Minibinder designs against a FAS1-like dehydratase domain-containing protein

The target is a FAS1-like dehydratase domain-containing protein from Gammaproteobacteria.

Target sequence: MTANTDKPSWGKQGTWQQALSYVGKVVGISKGADKADASSVRRWLEPKEFYSPLFVDDDVAQKAGYDAKIVPSAMAMTLGQPAHWQAGDKRFEIGDEPIQIPIPVIFEVPAPFSLSFATSMEMEFFKPIYHGDEITITHELLSITEKQLKVGKGAFFKQKDTYTNQHDDIVAVGMLDIFRFNPASEEA

Starting binder sequence: SKIKRLRIKAKSTFKFDEDGEVESVTTKAKATYEDEDDDITIKELEVTVYDKNPNTFLLHSYLMSKF

Computed backbone of the complex, before any changes:
Amino acid sequence: MTANTDKPSWGKQGTWQQALSYVGKVVGISKGADKADASSVRRWLEPKEFYSPLFVDDDVAQKAGYDAKIVPSAMAMTLGQPAHWQAGDKRFEIGDEPIQIPIPVIFEVPAPFSLSFATSMEMEFFKPIYHGDEITITHELLSITEKQLKVGKGAFFKQKDTYTNQHDDIVAVGMLDIFRFNPASEEA
Amino acid sequence: SKIKRLRIKAKSTFKFDEDGEVESVTTKAKATYEDEDDDITIKELEVTVYDKNPNTFLLHSYLMSKF
Repeated sequence: MTANTDKPSWGKQGTWQQALSYVGKVVGISKGADKADASSVRRWLEPKEFYSPLFVDDDVAQKAGYDAKIVPSAMAMTLGQPAHWQAGDKRFEIGDEPIQIPIPVIFEVPAPFSLSFATSMEMEFFKPIYHGDEITITHELLSITEKQLKVGKGAFFKQKDTYTNQHDDIVAVGMLDIFRFNPASEEA
Repeated sequence: SKIKRLRIKAKSTFKFDEDGEVESVTTKAKATYEDEDDDITIKELEVTVYDKNPNTFLLHSYLMSKF
């Protein structure tokens, strides 16, 4: 965890050839910390001002063709997040680095690029998520495509995220495009 | 009726100032719902943020969570 003292770099640093060696591989697995349940669904829906009787009423959901009330589909992203703290971990102290959302094509794939941002995200949903489900996300680096943009020279890293439940059913598949680059003011 | 297919796409468009720094990011998200009767519902959301250091992953995730 030693940072560069001259200019902090965002993401795992390494060579271009190291980055290319990860193409086509699984670069991370995120196991959700919690099962879907009524409390988490309610707290997720309220601040988003989103509601459907499918989320709360088994009878309505069953008449619509589901086995039972369902969990909102986009909650898959939250349910797949690992715990940022577990019993036994050292308590967070002032000055510690905050826990980051793990984005493997940024933090597990070494590359010679100091900055990054997401340019697009897509998700398609398949099997419904039901209460009691446990979500695992498998992260795969599909491709790296070099590109010169106005912000700098870099590459698009395409990450495929496969969301599965405890029965290995696919509940969602996501695609994330991350542009990792060196800024134009420094790289000309 | 039961949803047969749900697909959500979000894309960011960046606007830059004269110095090449980010001036704003506009993110558009589109959700397409298809039910078992082949009826299609489309919902769209858009947000623009004025920030030199936008966290676009969070912005995409936020918009996708609205569907």

All structures and binding effects here are computed estimates, and only experiments could confirm them.

The first design puts alanine in place of Leu45, in the binder's third strand. The swap is predicted to boost affinity for the target. Neither side chain makes steady contact with the target, although elsewhere the binder's Arg5 now packs against the target's Glu124, and its Ser12 against Thr119. The effect is presumably indirect, perhaps through how the binder's sheet settles. Ala45 is kept, and this design becomes the baseline, the best so far, on which further swaps are made and judged.

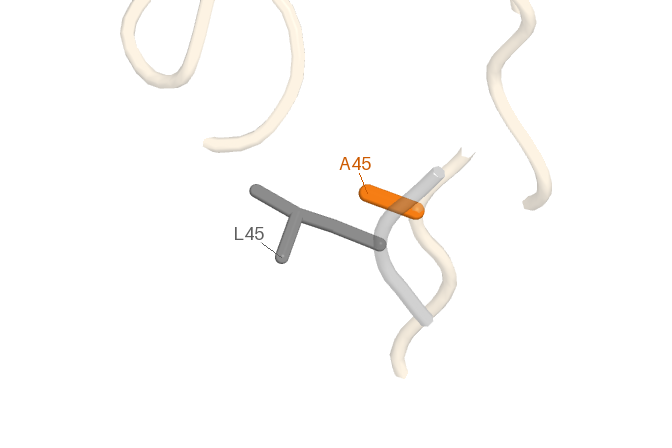
Alanine in place of Leu45, with the old side chain in gray and the new one in orange; target residues, blue in the close-ups, are too distant to be drawn here. Throughout, dashed lines are the polar contacts of just the one model drawn; some don't hold up in repeat predictions, and the text doesn't count them.

With arginine in place of Lys9, in the binder's first strand, predicted binding is weaker than the baseline's. Lysine packs against the target's Glu122, and arginine keeps that contact while adding a salt bridge to the same residue. The contacts do not explain the decline, but they show that a new charge pair is no guarantee of a gain. Lys9 stays.

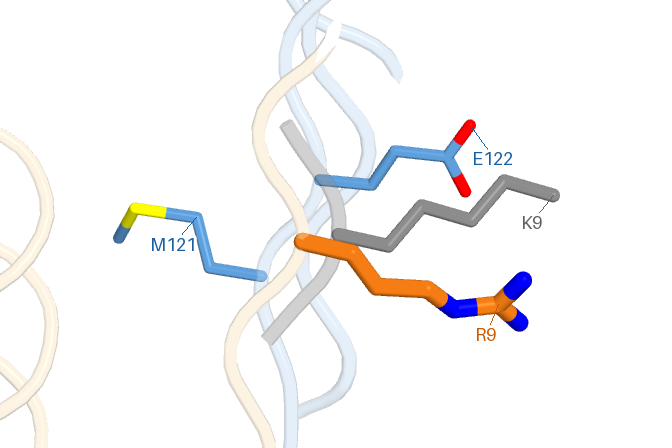
Arginine in place of Lys9, with the target's Met121 and Glu122.

The computed verdict on isoleucine in place of Phe67, the binder's last residue, is greatly reduced binding. Phenylalanine only grazes the target's Phe50, and isoleucine has no steady contact. The binder also loses the packing of Arg5 on Glu124 and of Ser12 on Thr119. So faint a direct contact hardly accounts for so large a drop, and the ring may instead help hold the binder's own shape. The swap is dropped.

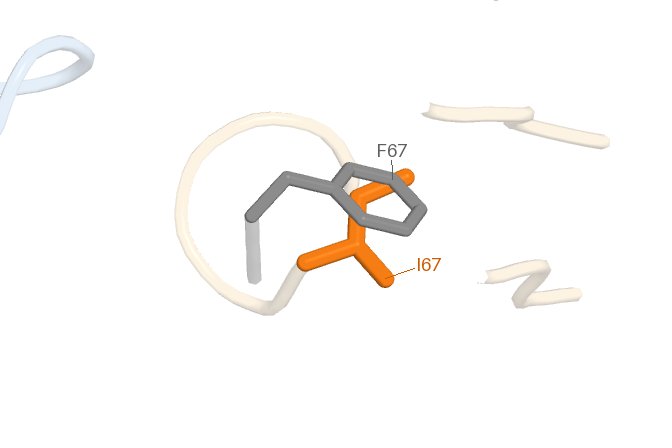
Isoleucine in place of Phe67, with no target residue near enough to be drawn.

Putting phenylalanine in place of Leu58, in the binder's helix, is expected to leave affinity about where it is. Neither residue touches the target steadily, so the larger ring appears to fit without adding anything to the interface. The baseline keeps Leu58.

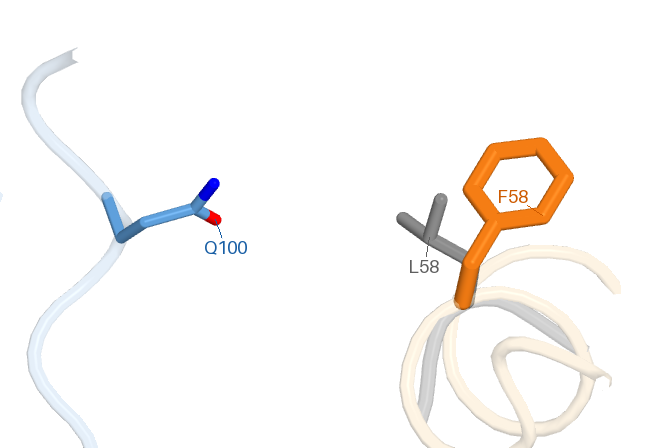
Phenylalanine in place of Leu58, with the target's Gln100.

For valine in place of Lys2, in the binder's opening loop, the prediction is weaker binding than the baseline's. Both residues pack on the target's Gly65 and Tyr66, but only lysine has a backbone-to-backbone hydrogen bond with Ala64. Valine branches close to the main chain, which may disfavor the shape that bond needs. Farther away, the binder's His60 loses its packing on Ala118, and Ser65 its packing on Lys48. Lys2 is retained.

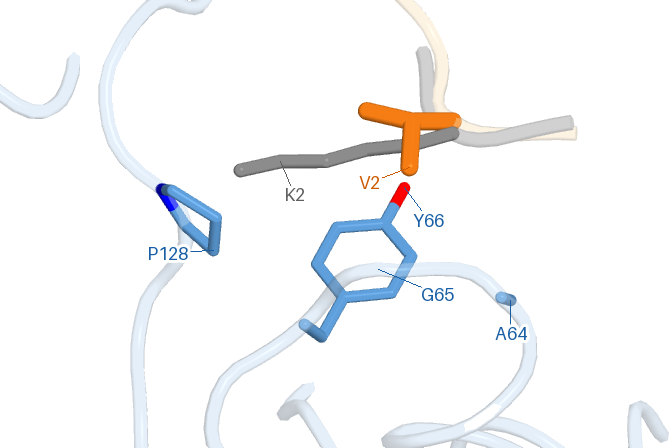
Valine in place of Lys2, with the target's Ala64, Gly65, Tyr66 and Pro128.

The modelled verdict on leucine in place of Phe57, in the binder's helix, is reduced binding. The phenyl ring lies against a hydrophobic patch formed by the target's Ile101, Ile103, Met121 and Leu176. Leucine keeps only Ile103 of these and picks up Ala118, while the binder's Arg5 and His60 stop packing on Glu124 and Ala118, respectively. Poorer coverage of the patch is a plausible cause, though this swap alone cannot say which lost contact matters. Phe57 stays.

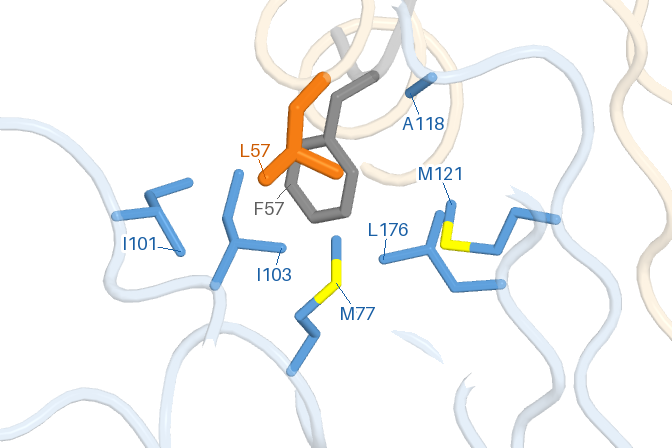
Leucine in place of Phe57, with the target's Met77, Ile101, Ile103, Ala118, Met121 and Leu176.

Serine in place of Ala10, in the binder's first strand, is predicted to raise affinity. Alanine already pairs with the target's Met121 backbone to backbone. Serine preserves that pairing, and its hydroxyl adds a hydrogen bond to the Met121 backbone. A small polar group may suit this spot because the edge of the target's strand offers it a partner. The gain comes despite the loss of the binder's Arg7 salt bridge to Glu124, and of the packing of Lys11 on Ser120 and His60 on Thr119. The design with Ala45 and Ser10 becomes the baseline.

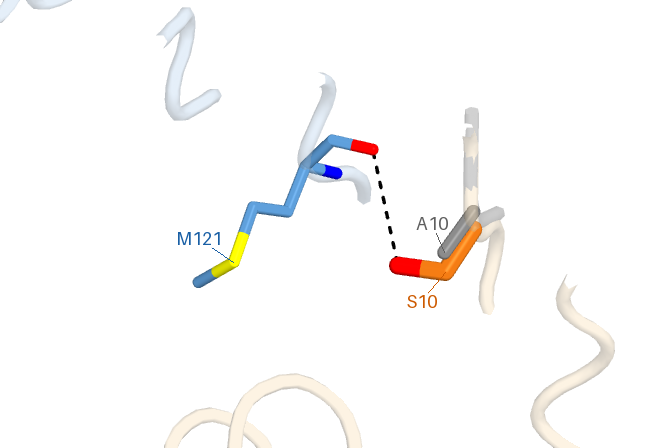
Serine in place of Ala10, with the target's Met121.

With tryptophan in place of Phe57, computed binding is about level with the baseline. The larger ring keeps all of phenylalanine's partners and also reaches the target's Met77. The binder's Arg7 regains its salt bridge with Glu124, while Met64 stops packing on Glu122. The patch seems to have room for more bulk without rewarding it, and the swap is not kept.

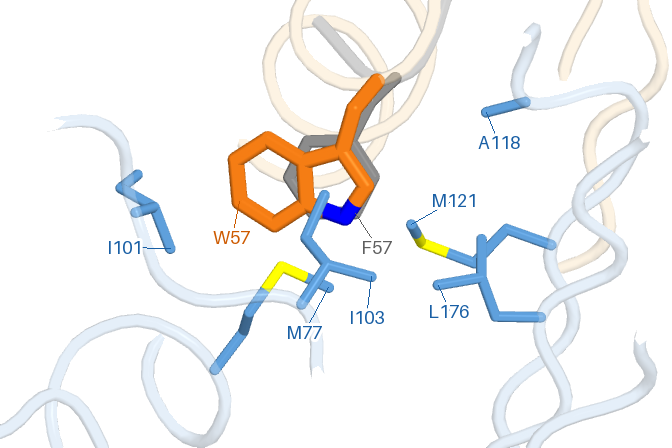
Tryptophan in place of Phe57, with the target's Met77, Ile101, Ile103, Ala118, Met121 and Leu176.

The predicted verdict on isoleucine in place of Val22, in a binder loop, is essentially unchanged binding. Both branched hydrophobic side chains pack on the target's Phe117, so the extra carbon finds no new partner. Elsewhere the binder's Phe57 picks up Ala118, Met64 loses its packing on Met121 and Glu122, and the Ser10 hydroxyl loses its hydrogen bond. Val22 remains.

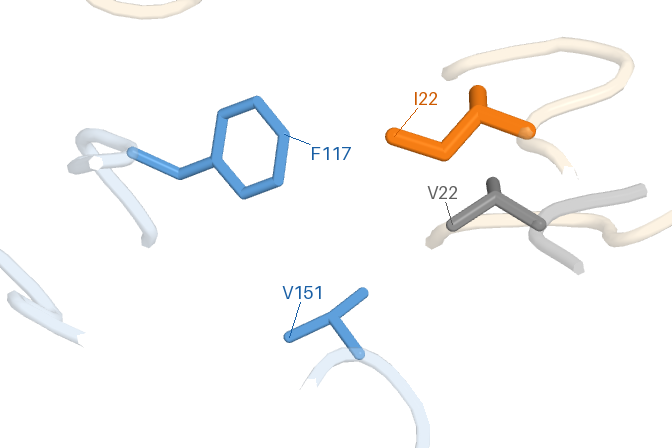
Isoleucine in place of Val22, with the target's Phe117 and Val151.

Placing arginine in place of Ser61, in the binder's helix, is expected to have little effect on affinity. Serine only brushes the target's Met77 and Met121, whereas arginine is long enough to pack on Met77. The binder also gains packing of Leu58 on Ile101 and the Arg7 salt bridge with Glu124, and loses packing of Met64 on Glu122. The added contacts bring no clear benefit, so Ser61 stays.

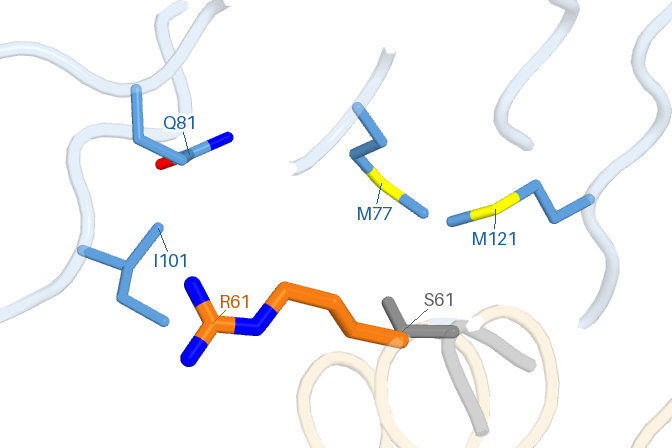
Arginine in place of Ser61, with the target's Met77, Gln81, Ile101 and Met121.

For asparagine in place of Ser65, near the end of the binder's helix, predicted binding matches the baseline. Serine packs on the target's Trp44 and Lys48. Asparagine keeps the Trp44 contact and meets Lys48 through a hydrogen bond from the binder's backbone instead. The Arg7 salt bridge returns, while the Ser10 hydroxyl bond and Met64's packing on Glu122 go. Either small polar residue appears to serve, and the baseline keeps serine.

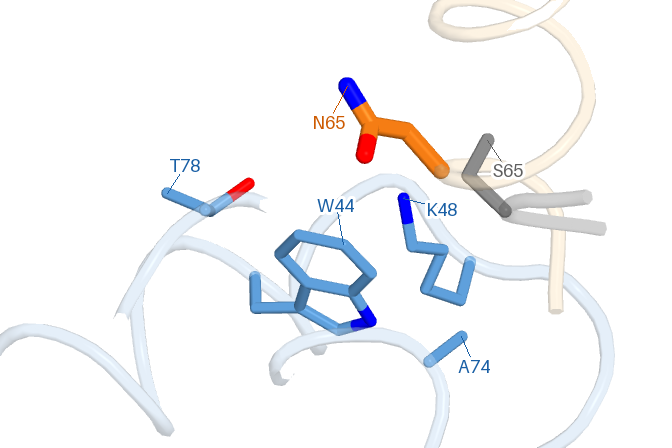
Asparagine in place of Ser65, with the target's Trp44, Lys48, Ala74 and Thr78.

The computed verdict on isoleucine in place of Phe57 is roughly unchanged binding. Isoleucine gives up the target's Ile101 and Met121, keeps Ile103 and Leu176, and adds Ala118. The binder again loses the Ser10 hydroxyl bond and Met64's contact with Glu122. An aromatic ring is evidently not essential here. Phenylalanine, tryptophan and isoleucine all reach Leu176 and leucine does not, which may explain the difference, although leucine was judged against an earlier baseline. Phe57 is retained.

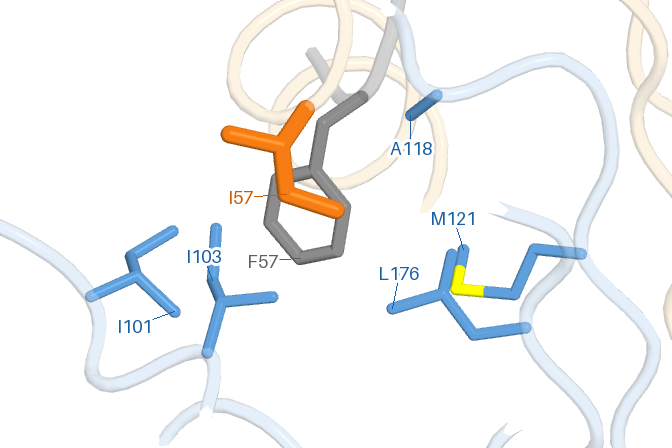
Isoleucine in place of Phe57, with the target's Ile101, Ile103, Ala118, Met121 and Leu176.

Glutamine in place of Ser61 is predicted to leave affinity much the same. It makes only glancing contact with the target's Met77, Gln81 and Ile101, while the binder's Asn55 gains a hydrogen bond to Gln100. Since serine, arginine and glutamine fare alike, the position seems to tolerate polar side chains of quite different lengths. The baseline does not change.

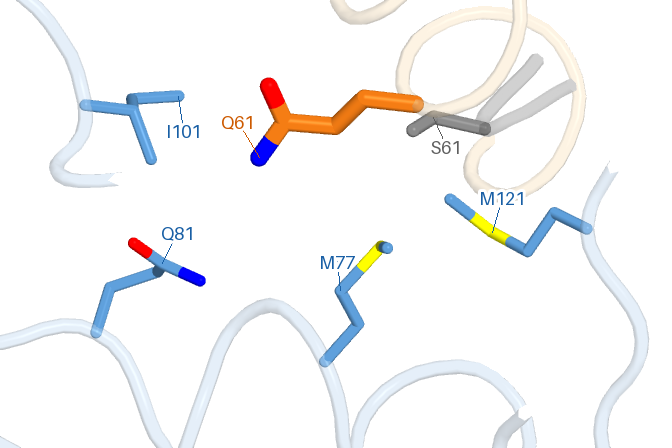
Glutamine in place of Ser61, with the target's Met77, Gln81, Ile101 and Met121.

When arginine in place of Lys9 is tried again, now alongside Ser10, modelled binding is about equal to the baseline's. As before, arginine packs on the target's Glu122 and adds a salt bridge to it, and this time the neighboring Ser10 loses its hydroxyl bond. The salt bridge helps in neither background, possibly because pairing charges near the surface barely repays the cost of displacing water. Lys9 stays.

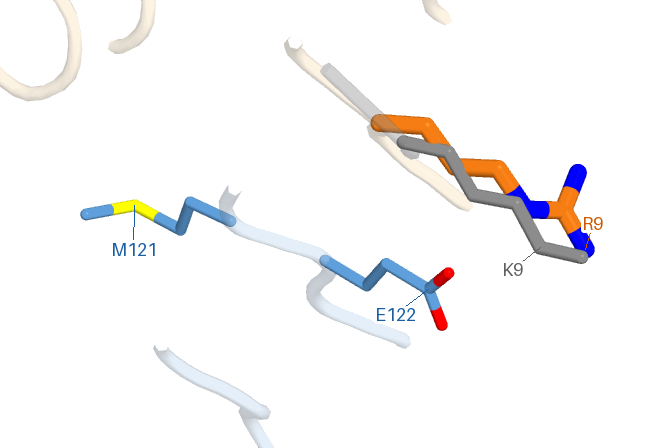
Arginine in place of Lys9, with the target's Met121 and Glu122.

The predicted verdict on valine in place of Leu6, in the binder's first strand, is little change in binding. Valine suits strands well, and it keeps both the backbone hydrogen bond and the packing that leucine has with the target's Phe125. The binder gains packing of Ile3 on Leu54 and Tyr33 on Phe50, along with the Arg7 salt bridge, but loses the Ser10 hydroxyl bond and Met64's contact with Glu122. Leu6 is kept.

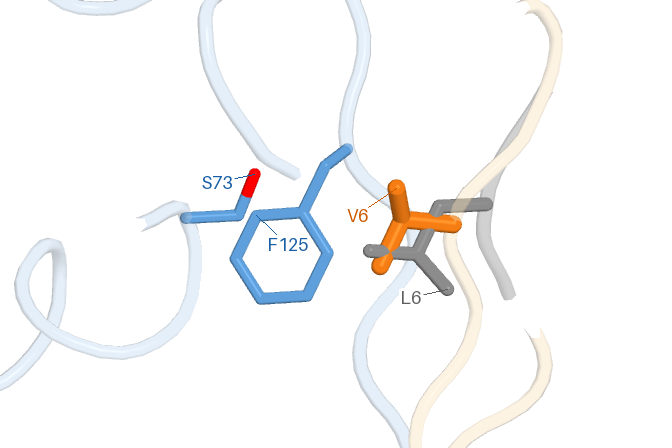
Valine in place of Leu6, with the target's Ser73 and Phe125.

Putting phenylalanine in place of His60, in the binder's helix, is expected to leave affinity about the same. Histidine packs on the target's Ala118, Ser120 and Met121 and hydrogen-bonds to the Thr119 backbone. Phenylalanine cannot make that bond, but packs along the same stretch and reaches Leu176, so added hydrophobic contact may offset the loss. Nearby, the binder's Phe57 trades Met121 for Met77, and Met64 trades Glu122 for Ala74. His60 remains.

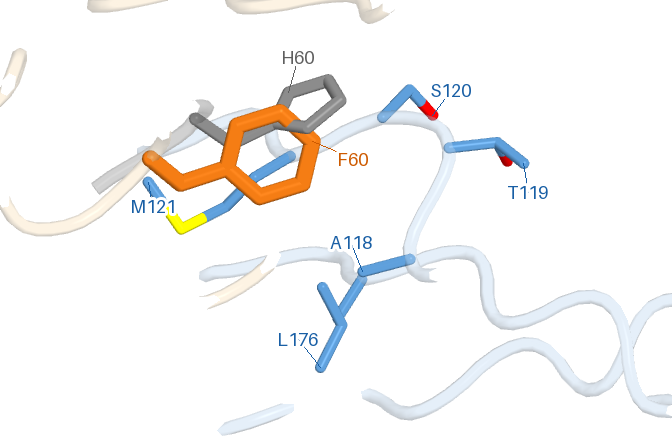
Phenylalanine in place of His60, with the target's Ala118, Thr119, Ser120, Met121 and Leu176.

The best design overall carries alanine in place of Leu45 and serine in place of Ala10. It is predicted to bind far better than the starting binder, with a confidently modelled interface.

Final binder sequence: SKIKRLRIKSKSTFKFDEDGEVESVTTKAKATYEDEDDDITIKEAEVTVYDKNPNTFLLHSYLMSKF

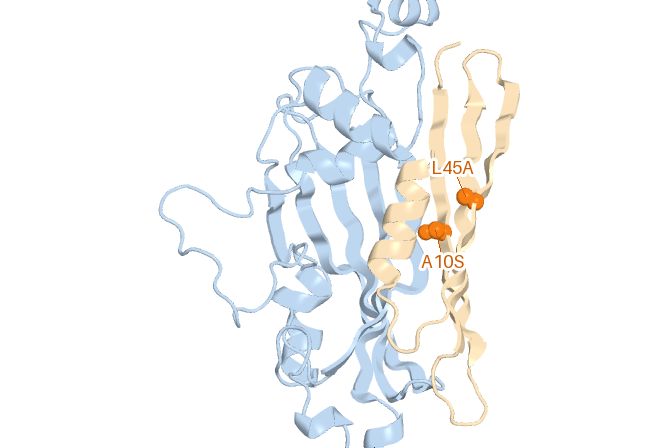
The whole final complex, with the target in pale blue, the binder in pale orange and the side chains that differ from the start as orange spheres.

For this target, the predictions favor a binder strand that pairs with the strand running from Phe117 to Phe125. Binder positions 6, 8, 10 and 12 make backbone hydrogen bonds to Phe125, Met123, Met121 and Thr119, respectively. Aliphatic side chains at 6 and 8 cover Phe125, with leucine or valine serving at 6. Serine is preferred to alanine at 10, though its hydroxyl bond disappears in several designs without a predicted penalty and may not be the whole reason. At one end of the strand, the binder's Lys2 and Ile3 hold the target's Ala64 to Tyr66, and Arg5 pairs with Glu124. At the other, Phe14 and Val22 pack on Phe117, and Phe16 on Lys150 and Val151.

On the binder's helix, the predictions favor a hydrophobic residue at 57 that reaches the target's Ile103 and Leu176, whether phenylalanine, tryptophan or isoleucine. Position 60 accepts a histidine or phenylalanine ring against Ala118 to Met121, Met64 covers Met77 and Met121 to Met123, and serine or asparagine at 65 meets Trp44 and Lys48. Positions with little or no target contact also count, with alanine favored over leucine at 45 and phenylalanine strongly favored over isoleucine at 67. The predictions argue against valine at 2 and leucine at 57, and give no reason to add a salt bridge at 9 or bulk at 22, 58 or 61.